A nanobody against a ribosome hibernation promoting factor

The surface covered by this nanobody was a face of beta strands, with adjoining loops, on the ribosome hibernation promoting factor from Myxococcota. It presented an isoleucine and a phenylalanine among charged and polar side chains.

Target sequence, possibly one domain of the protein: MEIQHTAKDFELTDAIRGYAEEKFGKACSQLDGFSGIRLHLTYEQIGHSNHGDNQGCTAILFVPNSEPLKAEEATSDLYATIDAAAKDIERQVRRYREKHIERQQRGG

Starting nanobody: QVQLVESGGGLVQAGGSLRLSCAASRSIDNIIAMGWYRQAPGKQRELVADILIFGSTGYADSVKGRFTIARDNAKNTAYLQMNSLKPEDTAVYYCNALLLRRRVVDLWGQGTQVTVSS

Computed backbone of the complex, before any changes:
């Protein structure tokens, strides 16, 4: 799975990148063996407010034969935000696989 | 206001080719991806091809090897080259752009008809 990381007014450390790649790799594991799976992750410190949930993560998962799967999450802790976004993506991947995989695979 | 405008649709015989173009009415900032979708009568809209800003492409299984998506970065324009067209490719083709502003926003074109006669 190809993963692109984008940071908006935010320093993306190797620790954050590695954590996200592990969590989203697991979240998308039901798509192992699919071609054309691409993930775009955006990290952001949201706004001027210090009211809690200012650590944002947006995940856009490009999948075959369907519109991209999207998760937008924010909490006060970026690692918690990544967990929430990955869990949201995992739920959407399960629904996507239920609807499409039996019909879209050829030669299996 | 930004609008996506498709062009290049029409009637073509099976085995023929068409090139679709999608242009923004104004310059667009923060594009993540552009793509082409199609909808045939009585069917749901389906992804045909997409291209990410960094150049990665994806195709529906039904069009691989026949269709090619490309993007002109300078003009925020996407192209869909459609070769070896089949009657099954008959549909309204829609351009889409994904933007990252404060949140992810989809822009959609009005669609262009492609009809492939046997």
């Amino acid at each position: 799975m190809e993963i692109q990381h984008t940071a908006k007014d935010f320093e993306l450390t190797d620790a954050i990148r590695g954590y996200a790649e592990e969590k989203f790799g697991k979240a998308c594991s039901q798509l192992d063996g699919f071609s054309g799976i691409r993930l775009h992750l955006t990290y952001e410190q949201i706004g001027h407010s210090n009211h809690g949930d200012n650590q944002g993560c947006t995940a856009i998962l490009f999948v075959p034969n369907s519109e991209p799967l999207k998760a937008e999450e924010a909490t006060s802790d970026l690692y918690a935000t990544i967990d929430a976004a990955a869990k949201d993506i995992e739920r959407q991947v399960r629904r996507y696989r239920e609807k499409h995989i039996e019909r879209q695979q050829r030669g299996g | 206001q930004v609008q996506l405008v498709e062009s290049g649709g029409g009637l073509v015989q099976a085995g023929g080719s068409l090139r679709l173009s999608c242009a923004a009415s104004r310059s667009i900032d923060n594009i993540i991806a552009m793509g082409w979708y199609r909808q045939a009568p009585g069917k749901q809209r389906e992804l045909v091809a997409d291209i990410l800003i960094f150049g990665s492409t994806g195709y529906a299984d039904s069009v691989k090897g026949r269709f090619t998506i490309a993007r002109d970065n300078a003009k925020n324009t996407a192209y869909l080259q459609m070769n070896s067209l089949k009657p099954e490719d008959t549909a309204v083709y829609y351009c889409n752009a994904l933007l990252l502003r404060r949140r992810v926003v989809d822009l959609w074109g009005q669609g262009t008809q492609v009809t492939v006669s046997s």

Residues are numbered sequentially along each chain, without an antibody numbering scheme. All structures were predicted, and every judgment of binding was computed from their interfaces rather than measured.

In the starting model, the binder's CDR1 lay against target His40 and Phe62, CDR2 covered Glu2, Gln4 and Arg38, and CDR3 reached Lys8, Thr42, Ile60 and Lys70. The framework met the target loop from Asn65 to Glu67. Each candidate was made from the best design so far, called the parent, and compared with it.

Grafting Thr57→Ala onto the starting design improved its predicted grip on the target. Both residues at this CDR2 position only grazed target Arg38. Next door, however, binder Ser56 gained a backbone hydrogen bond to Arg38, while binder Phe54 eased away from target Gln4. Removing the branched threonine may have let the loop settle differently. This candidate became the parent.

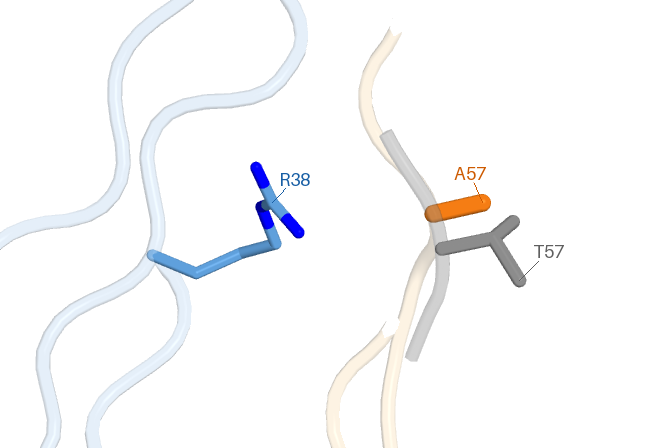
Thr57→Ala beside target Arg38, with the old side chain gray, the new one orange and target residues blue. Each close-up shows one of several predicted models, with close polar atoms joined by dashes; the text follows the consensus of the predictions, so the two can differ.

With Val104→Ile in CDR3, engagement with the target was expected to stay about the same. Valine rested on target Ile60, and the longer isoleucine also reached Thr58, Lys70 and Glu72. The wider contact brought no clear benefit, so the parent stayed.

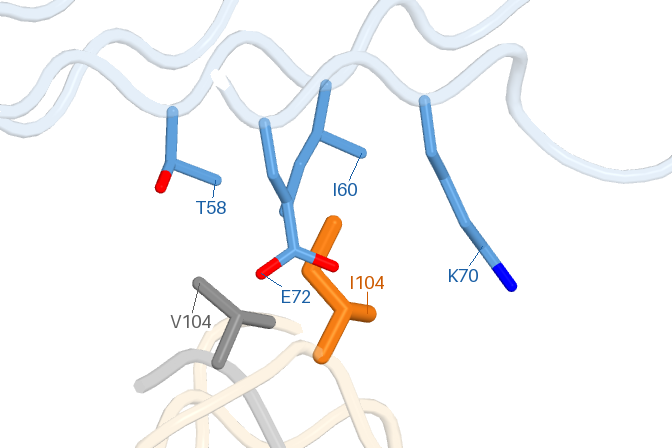
Val104→Ile with target Thr58, Ile60, Lys70 and Glu72.

The Leu98→Thr mutant preserved predicted binding. In CDR3, leucine had lain across target Ile60 and Phe62, whereas the shorter, more polar threonine only brushed Ile60. Binder Leu52 meanwhile picked up target Gln4. The leucine's hydrophobic contact seemed dispensable, but the replacement offered no advantage and was not kept.

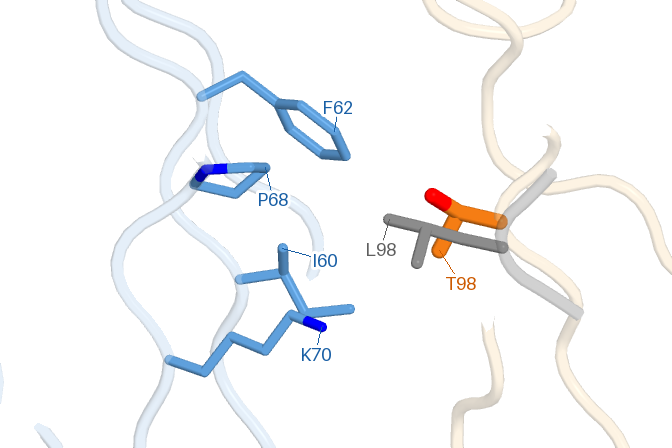
Leu98→Thr near target Ile60, Phe62, Pro68 and Lys70.

Introducing Ala33→Phe greatly loosened the modelled grip. The CDR1 alanine had sat directly against target Phe62, and with phenylalanine there the binder could not be placed reliably. A space that suited a methyl group probably had no room for a ring. Ala33 was retained.

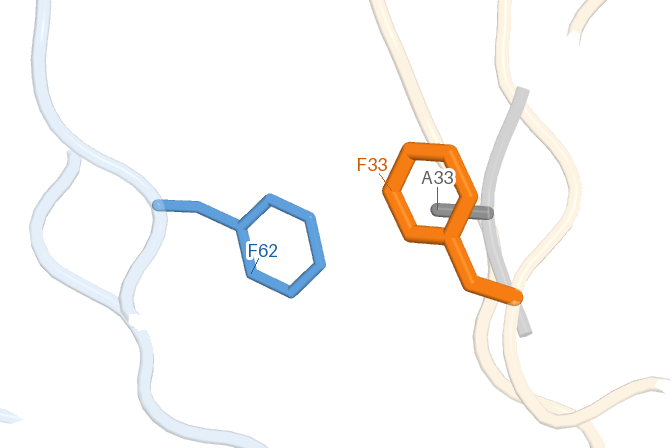
Ala33→Phe beside target Phe62.

When the binder took on Asp50→Ile, Leu100→Asn, Arg102→Tyr and Val104→Ile together, its predicted engagement was severely impaired. No dependable complex emerged. In the parent, CDR2 Asp50 formed a salt bridge with target Arg38, while in CDR3 Leu100 leaned on Thr42, Arg102 skimmed Glu44 and Val104 met Ile60. Isoleucine at 104 had been tolerated alone, and the loss of the charge pair was a plausible culprit, but the effects could not be separated. The candidate was discarded.

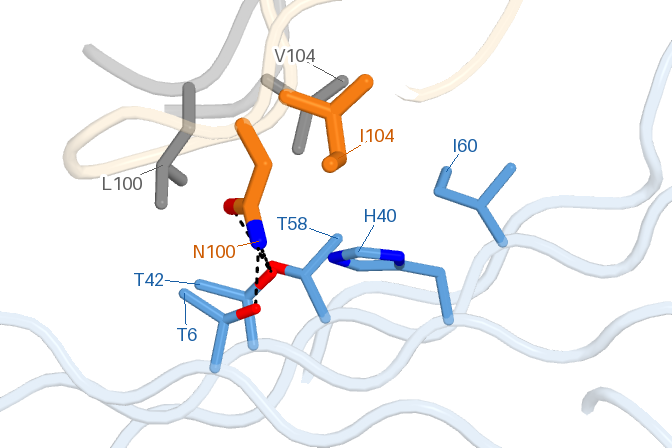
Val104→Ile and Leu100→Asn with target Thr6, His40, Thr42, Thr58 and Ile60.

A mutant combining Leu52→Arg, Phe54→Leu and Tyr59→Leu in CDR2 with Asp106→Ser in CDR3 showed greatly diminished predicted binding. Its position on the target was also unresolved. Leu52 had rested against target Arg38 and Phe62, so arginine there would bring like charges together, and serine could not reproduce the salt bridge from Asp106 to target Lys70. Phe54 had only grazed target Gln4, and Tyr59 target Pro64 and Asn65. Either change of charge might have contributed, and nothing was carried forward.

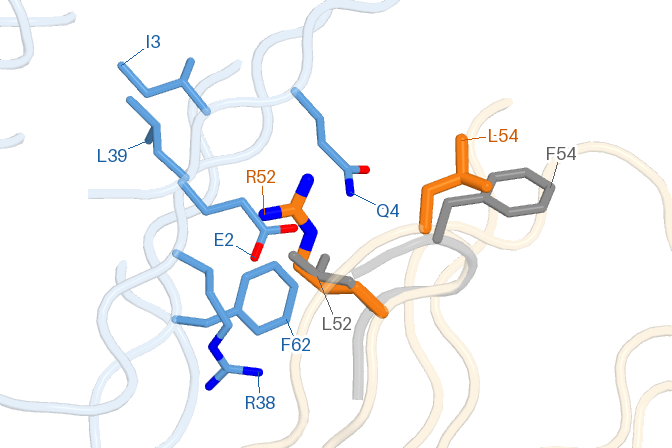
Leu52→Arg and Phe54→Leu, laid onto the parent's pose, near target Glu2, Gln4, Arg38 and Phe62.

Placing Leu100→Tyr on the parent tightened its computed grip. Leucine had made contact with target Thr42. Tyrosine kept that contact, spread onto Lys8, Glu44 and Thr58, and hydrogen-bonded to Glu44. A broad ring with a polar tip appeared well suited to this patch of threonines and charged residues. Elsewhere, binder Asn30 gained a hydrogen bond to target Lys8, Ile32 reached target Ile60 and Leu52 reached target Gln4, although Ser56 lost side-chain packing against target Arg38. This candidate became the parent.

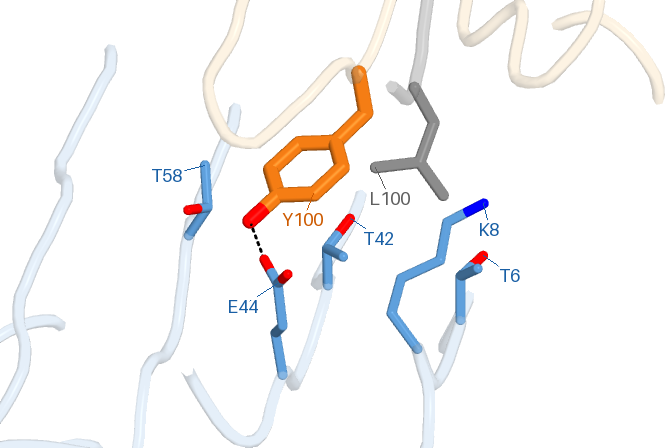
Leu100→Tyr with target Thr6, Lys8, Thr42, Glu44 and Thr58.

With Asp50→Thr, engagement was predicted to be impaired. Aspartate had held target Arg38 through a salt bridge and a backbone hydrogen bond. Threonine still hydrogen-bonded to Arg38 and touched target Phe62, but it carried no charge, and binder Leu52 lost its contact with target Gln4. A neutral partner seemed a poor substitute opposite this arginine, so Asp50 stayed.

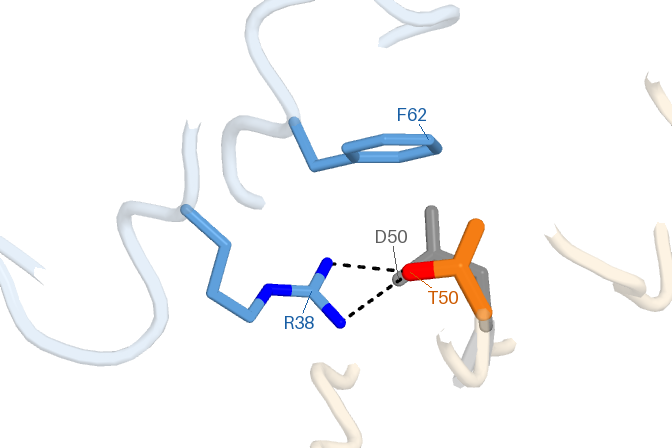
Asp50→Thr with target Arg38 and Phe62.

The Gly55→His mutant had weaker predicted binding. This CDR2 glycine lay just within reach of target Glu2 and Gln4, and histidine found no consistent contact of its own. Binder Phe54 and Ser56 gained packing against target Gln4 and Arg38, respectively, so the contacts did not readily explain the decline. The loop may have needed the backbone freedom of glycine. The replacement was dropped.

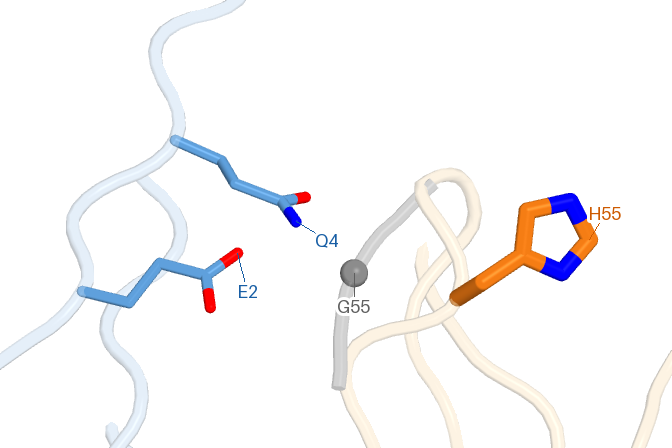
Gly55→His near target Glu2 and Gln4.

Grafting Ile32→Leu, Ala33→Gly, Gly55→Ala and Arg103→His onto the parent sharply weakened its modelled hold. No trustworthy arrangement of the two proteins was found. In CDR1, Ile32 had fitted against target His40, Ile60 and Phe62, with Ala33 also on Phe62. Gly55 and CDR3 Arg103 had only light contacts, the latter with target Glu72. Reshaping one hydrophobic side chain and removing its neighbor could have undone the central fit, though no single replacement could be blamed. The parent stood.

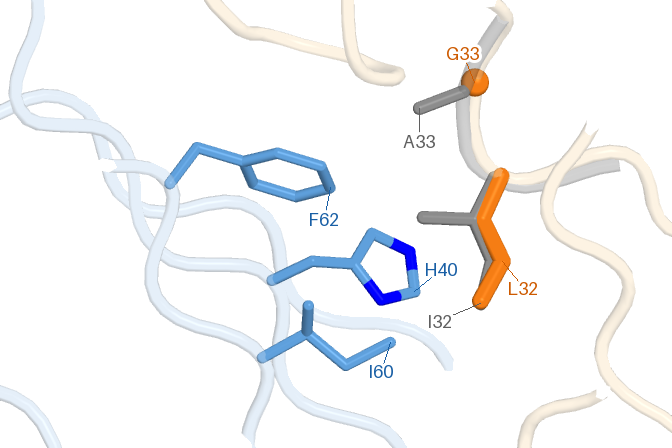
Ile32→Leu and Ala33→Gly, laid onto the parent's pose, with target His40, Ile60 and Phe62.

When the parent, now carrying Tyr100, took on Val104→Ile, predicted engagement was preserved. Valine here touched target Ile60 and Lys70. Isoleucine added Thr58 and Glu72, including a backbone hydrogen bond to the glutamate. Either branched hydrophobic residue appeared adequate, and valine remained.

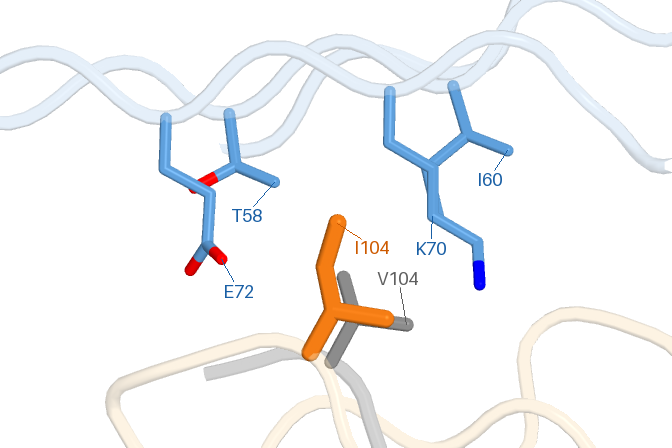
Val104→Ile in the Tyr100 background, with target Thr58, Ile60, Lys70 and Glu72.

In the Gly55→Phe mutant, computed binding was diminished. Unlike histidine, the phenyl ring did find the target, lying along Glu2, Ile3 and Gln4, while binder Leu52 lost Gln4. Both replacements fared worse whether or not they made contact, which suggested that a side chain here disturbed the loop itself. Glycine was kept.

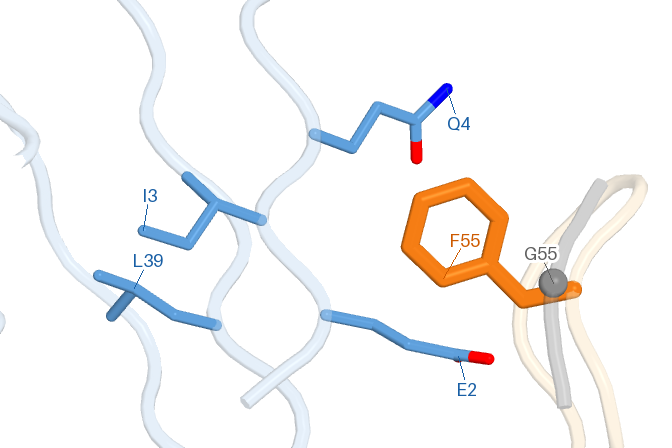
Gly55→Phe with target Glu2, Ile3, Gln4 and Leu39.

Adding Leu52→Ile left the predicted grip essentially unchanged. Isoleucine kept the contacts with target Arg38 and Phe62 but gave up Gln4, and binder Ser56 regained packing against Arg38. The site seemed to accept either shape of aliphatic side chain. The parent kept its leucine.

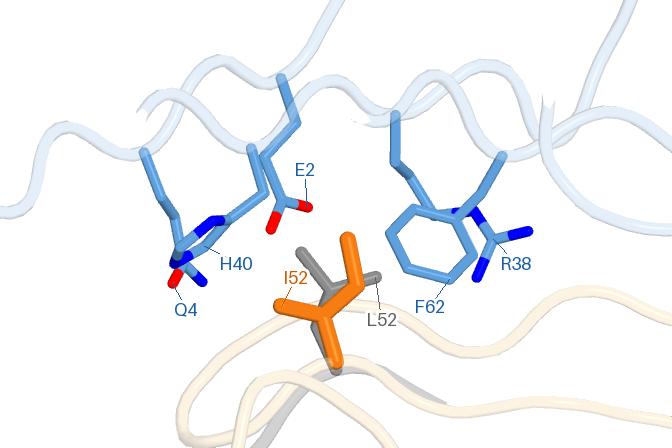
Leu52→Ile among target Glu2, Gln4, Arg38, His40 and Phe62.

With Leu52→Thr, Gly55→Arg, Ser56→Thr and Leu98→Tyr together, engagement was expected to be impaired. Thr52 kept target Phe62 but lost Gln4 and Arg38, and Arg55 had no stable partner. Thr56 still hydrogen-bonded to target Glu2 and Arg38 and now leaned on the arginine, while binder Phe54 settled against Gln4. Tyr98 extended beyond the leucine's contact with Phe62 to target Ile60, Pro68 and Lys70. Losing Gly55 may have outweighed these gains, given the single replacements there, but the cause was not isolated. The candidate was set aside.

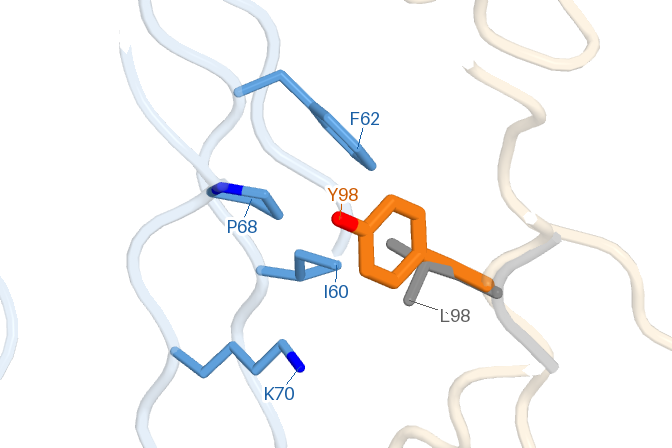
Leu98→Tyr with target Ile60, Phe62, Pro68 and Lys70.

The mutant carrying Ser56→Gly, Leu98→Tyr, Arg103→His and Val104→Ile had enhanced predicted binding. Gly56 gave up the serine's side-chain hydrogen bond to target Glu2 but kept the backbone bonds to Glu2 and Arg38. Tyr98 again spanned target Ile60, Phe62, Pro68 and Lys70. His103 rested on and hydrogen-bonded to target Glu72, which arginine had only skimmed, and Ile104 added Thr58 and a backbone bond to Glu72. Fuller coverage by CDR3 was a plausible explanation. Still, Ile104 had been neutral alone, and Tyr98 and His103 had each appeared in a poorer candidate, so credit belonged to the set. It became the parent.

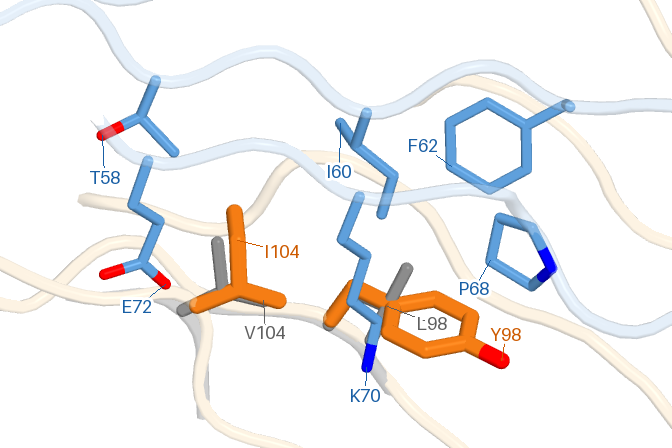
Val104→Ile and Leu98→Tyr with target Thr58, Ile60, Phe62, Pro68, Lys70 and Glu72.

Grafting Phe54→Tyr, Gly55→Asp, Ala57→Trp and Asp106→Gln onto that parent loosened its predicted grip. Tyr54 lay against target Gln4 in place of a backbone hydrogen bond. Asp55 and Trp57 remained as marginal as the residues they replaced, though the aspartate put a negative charge near target Glu2. Gln106 lost the salt bridge to target Lys70 and only brushed Glu67. Binder Gly56 also lost its bond to target Glu2, Tyr98 its contact with Lys70, and framework Asp61 its packing against Asn65. Several of these losses could have mattered, and the parent was retained.

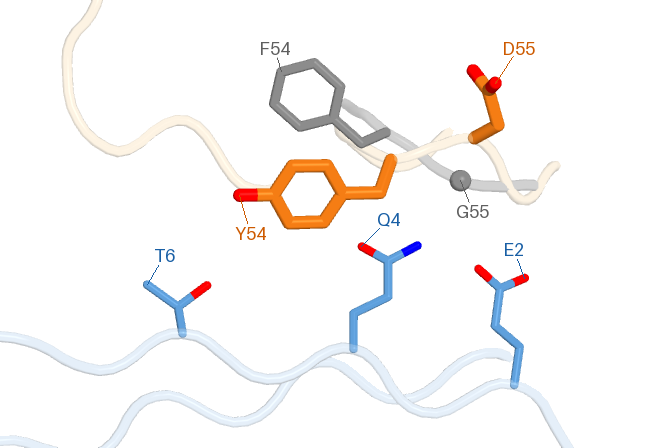
Phe54→Tyr and Gly55→Asp near target Glu2, Gln4 and Thr6.

The best design overall carried Ser56→Gly, Thr57→Ala, Leu98→Tyr, Leu100→Tyr, Arg103→His and Val104→Ile. Its predicted binding was far better than that of the start, and its interface was modelled with confidence.

Final nanobody: QVQLVESGGGLVQAGGSLRLSCAASRSIDNIIAMGWYRQAPGKQRELVADILIFGGAGYADSVKGRFTIARDNAKNTAYLQMNSLKPEDTAVYYCNAYLYRRHIVDLWGQGTQVTVSS

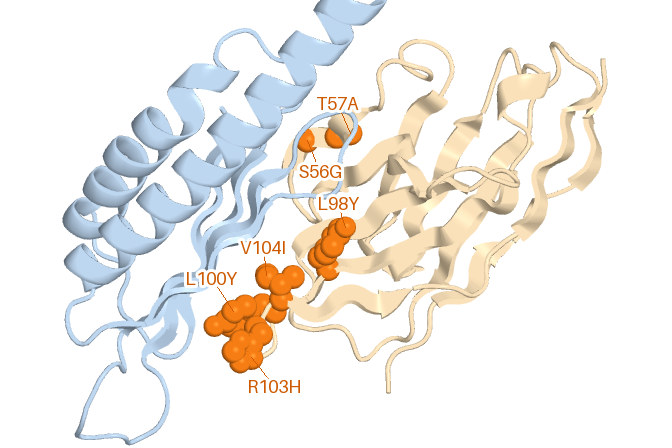
The whole final complex, with the target pale blue, the binder pale orange and the side chains that differ from the start as orange spheres.

The predictions favored a close hydrophobic fit over target Ile60 and Phe62, surrounded by polar partners. That fit came from binder Ile32, a small residue at 33, and leucine or isoleucine at 52. Tyrosine at binder 100, bonded to target Glu44, and alanine at 57 were each supported by a single replacement. Gly56, Tyr98, His103 and Ile104 were favored only as a group.

Among the charged contacts, the models preferred binder Asp50 opposite target Arg38. Asp106 opposite target Lys70 also looked worth keeping, though it was only changed in combinations. Framework Arg45 paired with target Glu67 in both the starting and final models but was never tested. The predictions argued against a bulky residue at binder 33, against removing the charge at 50, and against replacing Gly55, even with a side chain that reached more of the target.